# Tracing a nanobody's interface with a DUF600 family protein

The target was a DUF600 family protein from Paenibacillus anaericanus, possibly a single domain of it: MNKLFNSKELIQENLNKIINNYNSEIAGNVEAKITSFSWNGMLNDFLLEFTIGNTKLTFRVNSELCKEKGYNFNDMNVIDQFEKEIHYLKRAYYRGIYSKDYLPFVTW

The starting binder was a 114-residue nanobody: QVQLVETGGGLVQPGGSLRLSCTASGFTISNKIMTWYRQAPGKQRELVAVITSLGYFSNYTDSVRGRFTISRDNTKNMVYLQMNSLKPEDTAVYYCNVLGYDSWGQGTQVTVSS

Here is the predicted structure of the unmutated complex.
Amino acid sequence: MNKLFNSKELIQENLNKIINNYNSEIAGNVEAKITSFSWNGMLNDFLLEFTIGNTKLTFRVNSELCKEKGYNFNDMNVIDQFEKEIHYLKRAYYRGIYSKDYLPFVTW
Amino acid sequence: QVQLVETGGGLVQPGGSLRLSCTASGFTISNKIMTWYRQAPGKQRELVAVITSLGYFSNYTDSVRGRFTISRDNTKNMVYLQMNSLKPEDTAVYYCNVLGYDSWGQGTQVTVSS
């Protein structure tokens, strides 16, 4: 498999675009920020820590969680899943309700 | 019937631009990671660009980074590749696909002739 993505800075830039979309469409002063991320391709372990206002949240995908939840992830699928989950969090904020069924990898 | 149709290829001088389009029918692309590949004569098909389902993250092979831009319009079920500053080495048949699918359309020929 050709390595699709080869720069931590490029990955961070595109993750910031995802967070910026969340921030551009929320009401009030509840801002999301990425506080850290790490990527271990040997262990298939992606860890992204972020905040929404004062709430600390974690998006984590690894081989054990993927197996447990019936997902088969590579690098691009992990990023795509974060995009889907943060987009859901944005919509759930405006509706005032949410379901954990749409947040398989985000915890808080 | 599931189908991906590539259009927009052609003959262009070095330094020129082309915009490729990919129209999907028989399924929706809105939950799919979409890609562009290319294949030059006698070479293996290579990944050129990739874009996430909602379009906020994209990436490129090193030889096209800064010159090509992948985009999508989920309401029209379409994917695009804007190709700027074209070089003779970009000459290839270009294919769009869903990431991980092993079924290919006819592609669209891009020829950059000096």
């Amino acid at each position: 498999m050709n390595k699709l993505f080869n720069s931590k800075e490029l990955i961070q830039e595109n993750l910031n675009k995802i967070i910026n979309n969340y921030n551009s469409e929320i009401a009030g002063n509840v801002e999301a920020k990425i506080t850290s991320f790490s990527w271990n391709g040997m262990l298939n372990d992606f860890l992204l820590e972020f905040t929404i206002g004062n709430t600390k949240l974690t998006f984590r995908v690894n081989s054990e969680l993927c197996k447990e939840k019936g997902y088969n992830f590579n690098d691009m699928n992990v990023i795509d899943q974060f995009e889907k989950e943060i987009h859901y969090l944005k919509r759930a904020y405006y509706r005032g309700i949410y379901s954990k069924d749409y947040l398989p990898f985000v915890t808080w | 019937q599931v189908q991906l149709v590539e259009t927009g290829g052609g003959l262009v001088q070095p330094g020129g631009s082309l915009r490729l389009s990919c129209t999907a029918s028989g399924f929706t692309i809105s939950n799919k990671i979409m890609t562009w590949y290319r294949q030059a004569p006698g070479k293996q098909r290579e990944l050129v660009a990739v874009i996430t389902s909602l379009g906020y993250f994209s990436n490129y092979t090193d030889s096209v980074r800064g010159r090509f831009t992948i985009s999508r319009d989920n309401t029209k079920n379409m994917v695009y590749l804007q190709m700027n500053s074209l070089k003779p080495e970009d000459t290839a048949v270009y294919y769009c696909n869903v990431l991980g699918y092993d079924s290919w359309g006819q592609g669209t020929q891009v020829t950059v002739s000096s």

All structures and binding outcomes here came from computer prediction, and none was tested in the laboratory. Numbering runs sequentially along each chain and follows no antibody scheme.

The site combined the target's N-terminal loop with helical surfaces bearing Asn14, Asn21 and the stretch from Met76 to His87. The nanobody met it mostly through CDR2, residues 50 to 59, which faced the target's hydrophobic Met76 and Ile79 and acidic Asp80 and Glu83. Binder residues Ile33 in CDR1, Leu47 in the framework and Leu99 in CDR3 also made contact. Each design was compared with the best so far, called the working design, which was initially the starting nanobody.

## S53L and G55Q

With S53L and G55Q in CDR2, predicted affinity was far lower. The binder's Ser53 had hydrogen-bonded to the target's Asp80 through both backbone and side chain, while Gly55 only grazed the target's Glu83. The variant had no reliable pose. Leucine lacks a hydroxyl to offer a carboxylate, and glutamine may have crowded the loop.

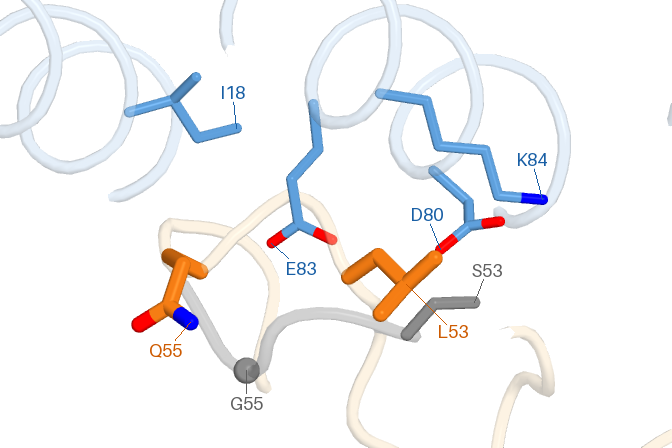
S53L and G55Q overlaid on the earlier pose near target Asp80 and Glu83, with old side chains gray, new ones orange and target residues blue. Dashes in these pictures mark polar contacts in a single prediction; only those that persist from model to model count as bonds in the text.

## T52G, L54Q and F57Y

The CDR2 changes T52G, L54Q and F57Y gave a design predicted to bind much more weakly, with no dependable placement. The binder's Thr52 had rested against the target's Met76 and Asp80 and hydrogen-bonded to Glu83, work that glycine has no side chain to do. The other changes added polarity where Leu54 had met the target's Glu83 and His87, and Phe57 its Phe5, Asn14, Met76 and Ile79.

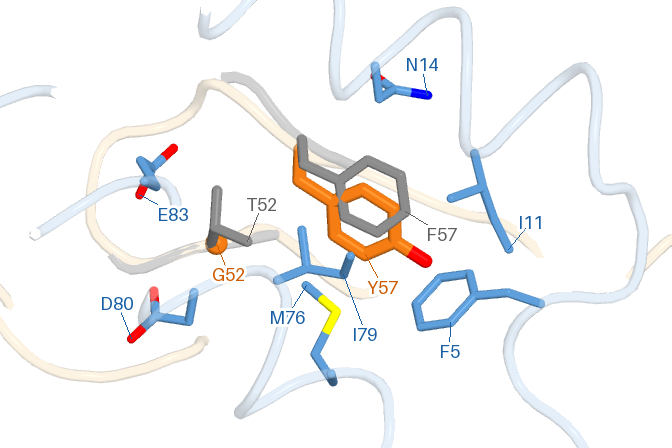
F57Y and T52G overlaid on the earlier pose near target Phe5, Met76, Ile79 and Glu83.

## G55A, N59Q and L99I

G55A, N59Q and L99I together lowered predicted affinity sharply. Though chemically modest, they left the complex unresolved. The binder's Asn59 had hydrogen-bonded to the backbone of the target's Leu4, and a longer amide might overshoot that partner. Alanine could have restricted the loop at 55, or isoleucine disturbed the binder's contact from 99 to target Met76.

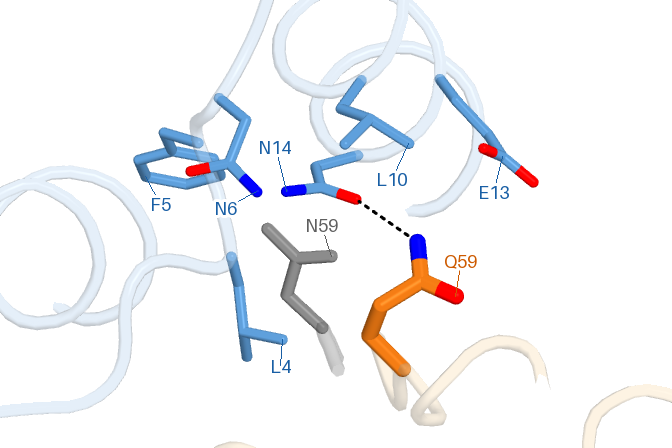
N59Q near target Leu4, Phe5 and Asn14.

## I33N, I51V, T52M and G55R

The design carrying I33N, I51V, T52M and G55R was predicted to bind far more weakly and could not be placed with confidence. The binder's Ile33 had covered the target's Met76, Asn77 and Asp80, whereas Ile51 scarcely reached Met76. Loss of hydrophobic cover at 33, loss of the hydroxyl at 52 and bulk at 55 were all plausible causes.

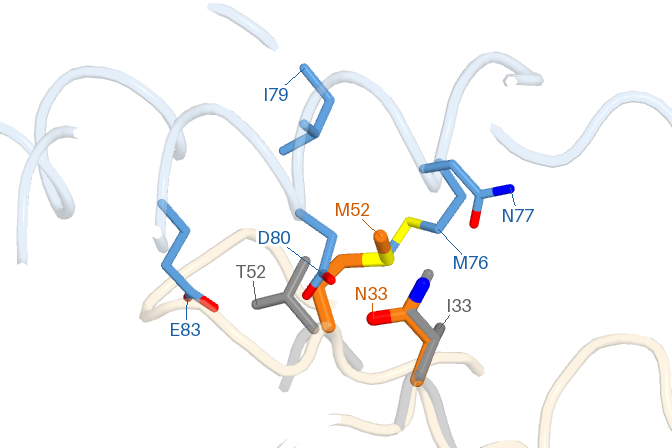
T52M and I33N overlaid on the earlier pose near target Met76, Asn77 and Asp80.

## I51L, T52I, L54D and Y56P

Predicted affinity fell steeply with I51L, T52I, L54D and Y56P, and no trustworthy pose emerged. The binder's Tyr56 had lain against and hydrogen-bonded to the target's Asn21 and Glu83, the latter through its backbone. Proline has no backbone NH to donate. Aspartate at 54 also brought negative charge to a position beside the target's Glu83, probably an unfavorable pairing.

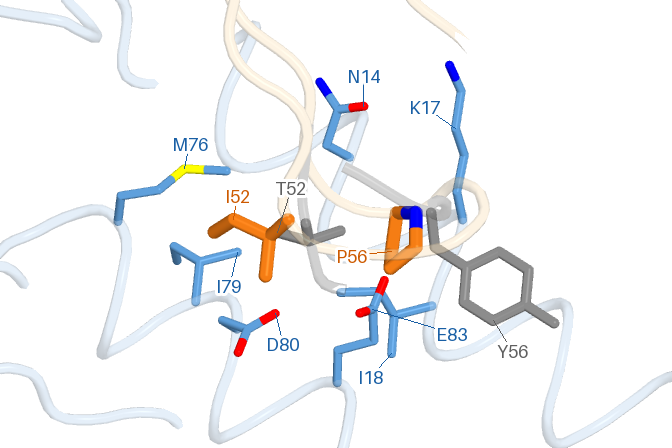
Y56P and T52I overlaid on the earlier pose near target Ile18, Asp80 and Glu83.

## T52L, F57Y and N59W

T52L, F57Y and N59W produced much weaker predicted binding, without a settled pose. Leucine could not reproduce the binder's hydrogen bond from Thr52 to the target's Glu83. Tyrosine added a hydroxyl in largely hydrophobic surroundings, and tryptophan replaced a small amide beside the target's Leu4. Any of these might have spoiled the fit.

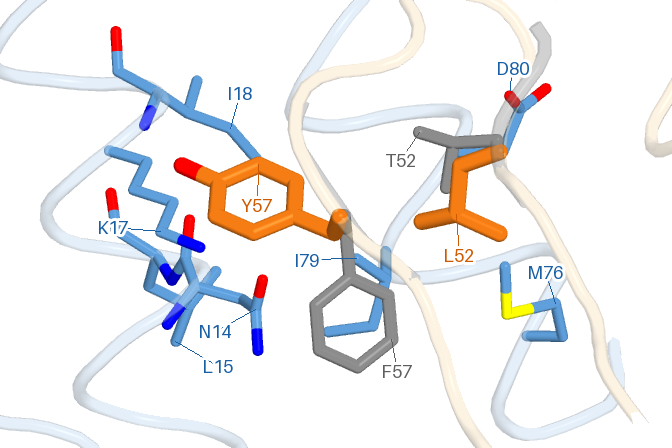
F57Y and T52L overlaid on the earlier pose near target Asn14, Ile18, Met76 and Ile79.

## L99Y and Y101S

With L99Y and Y101S in CDR3, the nanobody was predicted to bind more tightly, and this became the working design. The binder's Tyr99 sat against the target's Met76, as leucine had, and position 101 made no persistent contact before or after. The binder's Ile33 lost touch with target Asn77. Aromatic rings pair well with methionine, but the contacts alone did not explain the gain.

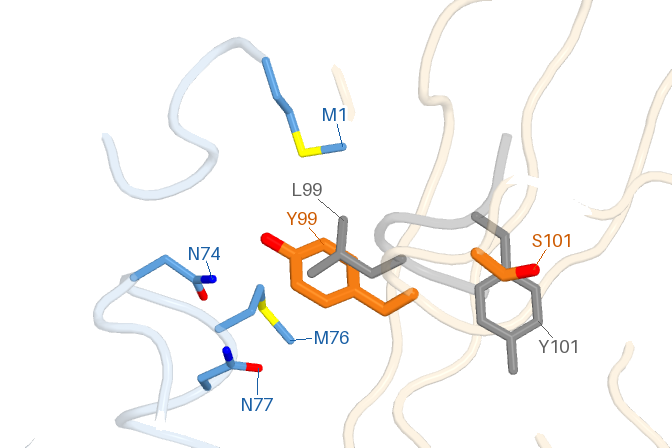
L99Y and Y101S with target Met1, Asn74, Met76 and Asn77.

## S53R, L54R and Y56A

Adding S53R, L54R and Y56A made predicted affinity far lower and the pose uncertain. Arginine might seem suited to the target's Asp80 and Glu83, but the binder's Ser53 and Leu54 already held them through short-range hydrogen bonds, which long side chains may have disrupted. Alanine at 56 also gave up the ring against target Ile18 and the hydroxyl bonded to Asn21.

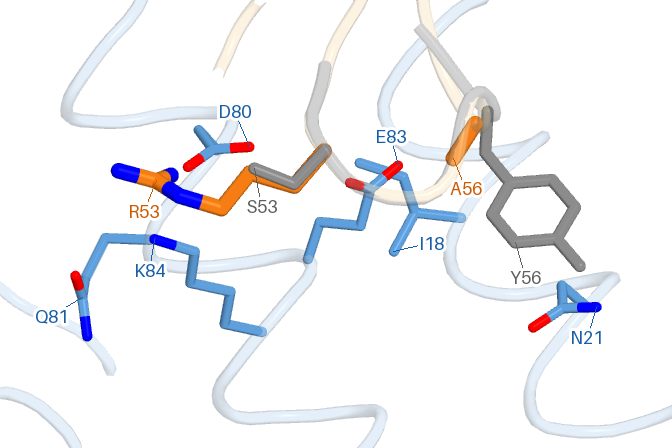
Y56A and S53R overlaid on the earlier pose near target Ile18, Asn21, Asp80 and Glu83.

## S53K, F57D and Y99H

The combination of S53K, F57D and Y99H was predicted to bind much more weakly. No credible complex was found. Lysine removed the binder's hydroxyl beside target Asp80, and histidine offered target Met76 a smaller, more polar ring. Aspartate at 57 would probably have been costly to bury against the target's Phe5, Met76 and Ile79.

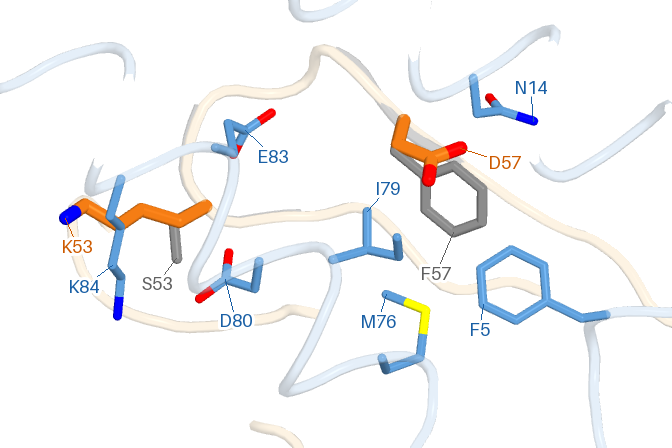
F57D and S53K overlaid on the earlier pose near target Phe5, Met76, Ile79 and Asp80.

## Y56R and N59V

Y56R with N59V greatly reduced predicted affinity, leaving no reliable placement. Valine could not make the side-chain hydrogen bond from the binder's Asn59 to the backbone of target Leu4. Arginine, long and charged, may have fitted poorly among the target's Ile18, Asn21 and Glu83, where tyrosine had been.

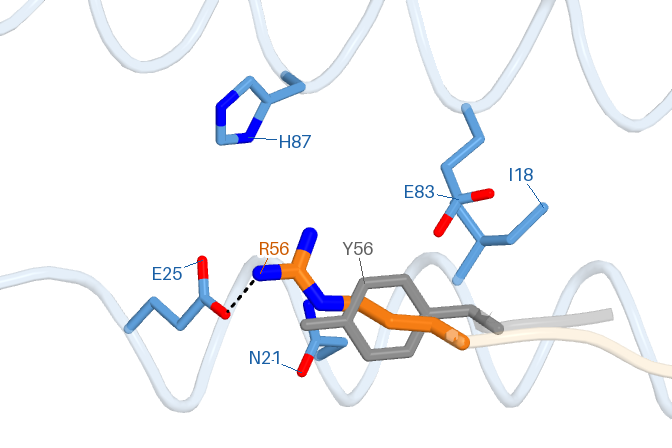
Y56R near target Ile18, Asn21, Glu25 and Glu83.

## S53G, F57D and N59L

For S53G, F57D and N59L, predicted binding was far weaker and the pose undetermined. The binder lost its hydroxyl for target Asp80 and its amide for the backbone of target Leu4, while gaining a charge beside target Ile79. Polar groups had thus been removed where they had partners and added where they probably had none.

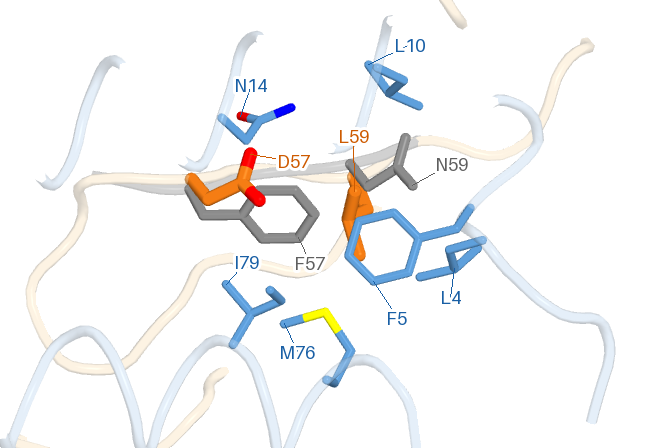
F57D and N59L overlaid on the earlier pose near target Leu4, Phe5, Met76 and Ile79.

## T28S, N31D, Y56F and D102N

T28S, N31D, Y56F and D102N raised predicted affinity, and all four were carried forward. The binder's Phe56 gave up tyrosine's hydrogen bond to target Asn21, but kept its packing and its backbone bond to Glu83 and also reached Lys17. Nearby, the binder's Phe57 gained the target's Leu15 and Ile18, and Leu54 gained Lys84.

Broader hydrophobic contact may have outweighed the losses, which included backbone bonds from binder position 31 to target Lys84 and from Ser53 to Glu83. Binder positions 28 and 102 had no lasting contacts, and no single change could be credited.

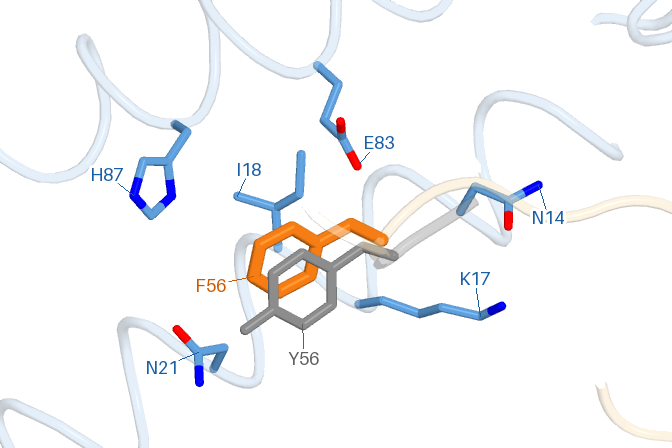
Y56F near target Lys17, Ile18, Asn21 and Glu83.

## D31N, F56Y, Y99L and N102D

The reversions D31N, F56Y, Y99L and N102D gave a design predicted to bind far more weakly. The binder's Tyr56 lacked phenylalanine's contact with target Lys17 and did not recover the bond to Asn21. Leu99 kept target Met76 but exchanged Leu4 for Met1. The binder's Phe57 lost target Ile11 and Leu15, while regaining Met76. Ser28 and Ser101 remained, so those changes alone evidently could not sustain the predicted gains.

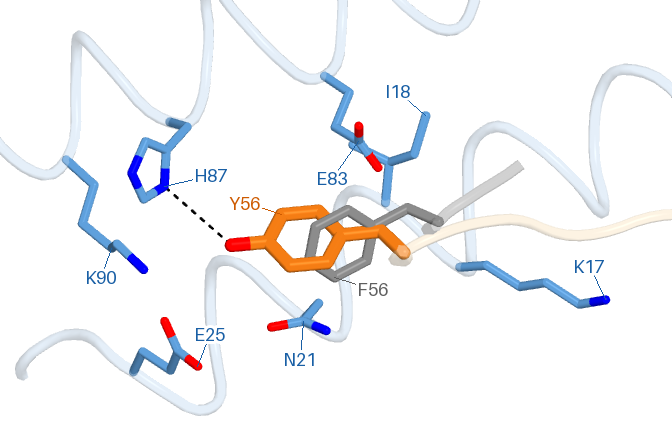
F56Y near target Lys17, Ile18, Asn21 and Glu83.

## L54I and F57L

Predicted affinity was lower with L54I and F57L, and they were not kept. The binder's Ile54 still met the target's Glu83, Lys84 and His87, but without the backbone bond to Glu83. Phe57 had spanned a broad target surface including Phe5, Ile11, Leu15, Ile79 and Phe82, whereas Leu57 reached only Asn14, Lys17 and Ile18. Backbone bonds from binder positions 55 and 57 to target Glu83 also disappeared, suggesting a less securely seated loop.

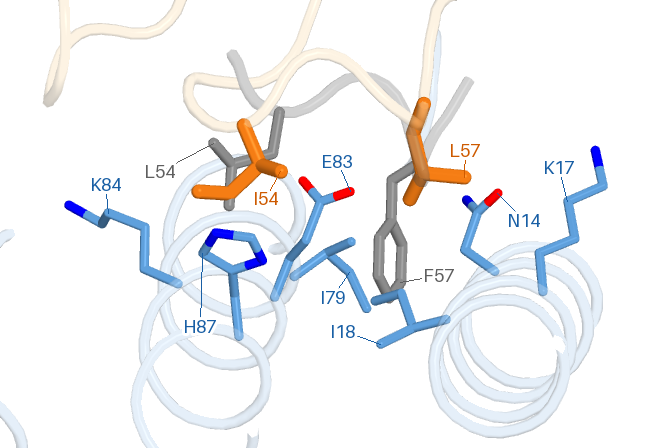
F57L and L54I near target Asn14, Ile18, Glu83 and His87.

## V50I, F56S and F57I

The design with V50I, F56S and F57I was predicted to bind more tightly and became the working design. Its pose shifted. The binder's Ser56 hydrogen-bonded to the target's Asn21 and Glu83 while retaining the backbone bond to Glu83. Ile57 covered less than phenylalanine had but, unlike Leu57, touched target Leu4 and Ile79 as well as Asn14, Lys17 and Ile18. Ile50 kept target Met76 and traded Leu4 for Met1.

Elsewhere, the binder's Asp31 gained a backbone bond to target Lys84, while Ser58 lost its bonds to target Asn14 and Lys17. Smaller side chains may have let CDR2 settle better around Glu83, although their separate contributions were unknown.

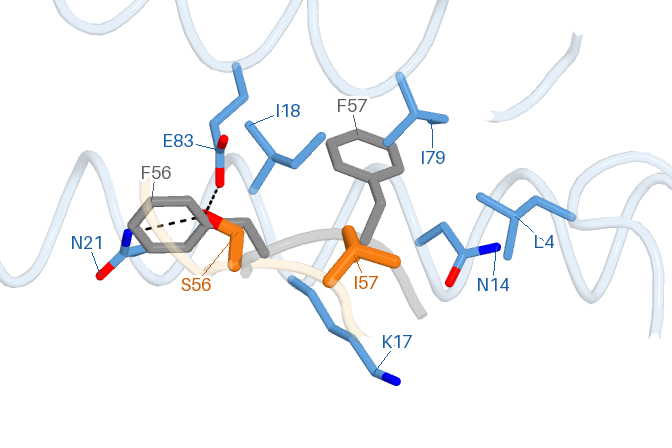
F57I and F56S near target Ile18, Asn21, Ile79 and Glu83.

## T52F, L54M, S56R and Y99M

T52F, L54M, S56R and Y99M led to much lower predicted affinity. In a shifted pose, the binder's Phe52 reached target Asn14 and Ile79, Arg56 formed a salt bridge with target Glu25, and Met99 touched target Phe5 as well as Met76. However, binder positions 52, 54 and 56 all lost their hydrogen bonds to the target's Glu83. The new contacts apparently could not replace that network.

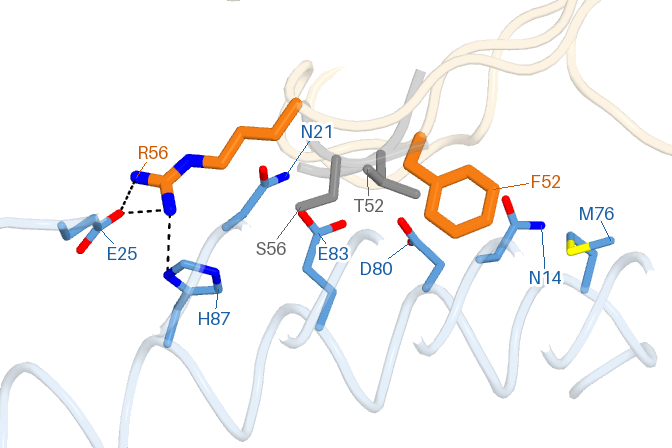
T52F and S56R near target Glu25, Met76, Asp80 and Glu83.

## I51N, T52V and S53R

With I51N, T52V and S53R, the nanobody was predicted to bind far more weakly and had no convincing pose. Valine resembles threonine in shape but cannot make its hydrogen bond to the target's Glu83. Arginine removed the hydroxyl serving target Asp80, and asparagine at the binder's barely contacting position 51 may have unsettled the loop's own packing.

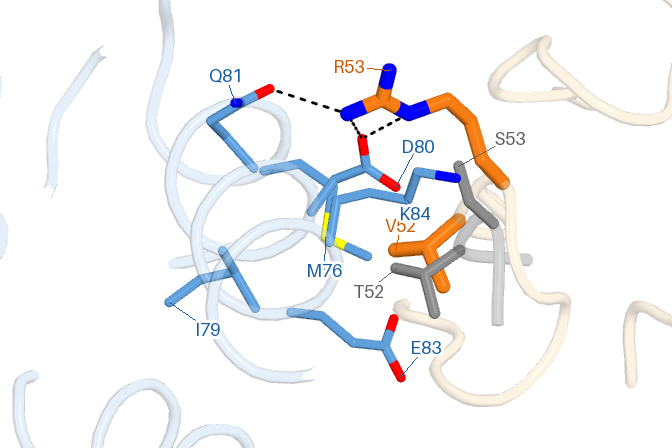
S53R and T52V near target Asp80, Glu83 and Lys84.

## What the target wants from a binder

The best design overall carried T28S, N31D, V50I, Y56S, F57I, L99Y, Y101S and D102N. It had a confidently modelled interface and was predicted to bind far more tightly than the starting nanobody.

Its sequence was: QVQLVETGGGLVQPGGSLRLSCTASGFSISDKIMTWYRQAPGKQRELVAIITSLGSISNYTDSVRGRFTISRDNTKNMVYLQMNSLKPEDTAVYYCNVYGSNSWGQGTQVTVSS

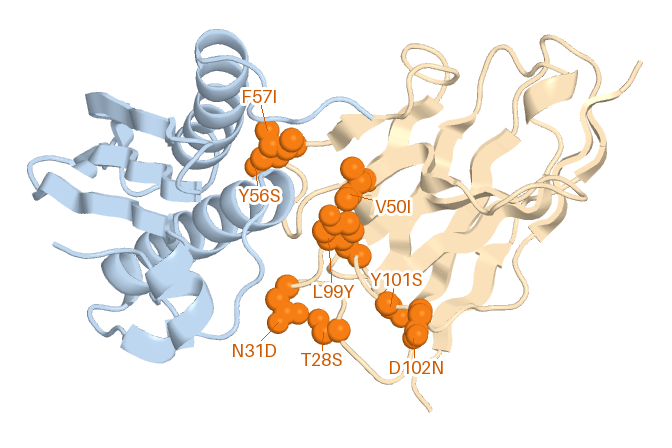
The final complex, with the target pale blue, the binder pale orange and side chains that differ from the start as orange spheres.

The predictions favored a compact CDR2 that hydrogen-bonded to the target's Asp80 and Glu83. This meant small hydroxyl side chains at binder positions 52 and 53, leucine at 54 and glycine at 55, with the backbone supplying much of the bonding. Position 56 accepted an aromatic ring or, alongside Ile57 and Ile50, a serine that reached target Asn21 and Glu83.

Around this polar center, they favored hydrophobic cover: the binder's Ile33, Ile50 and Tyr99 on target Met76, Leu47 on Met1, and isoleucine or phenylalanine at 57 near target Ile18 and Ile79. The binder's Asn59 supplied a short amide for the target's N-terminal backbone.

The predictions argued against replacing Thr52, Ser53, Gly55 or Asn59, putting polar groups at 57, or introducing long cationic side chains into CDR2 merely because the site is acidic. Since every design combined changes, these preferences are better supported as a pattern than as rules for single residues.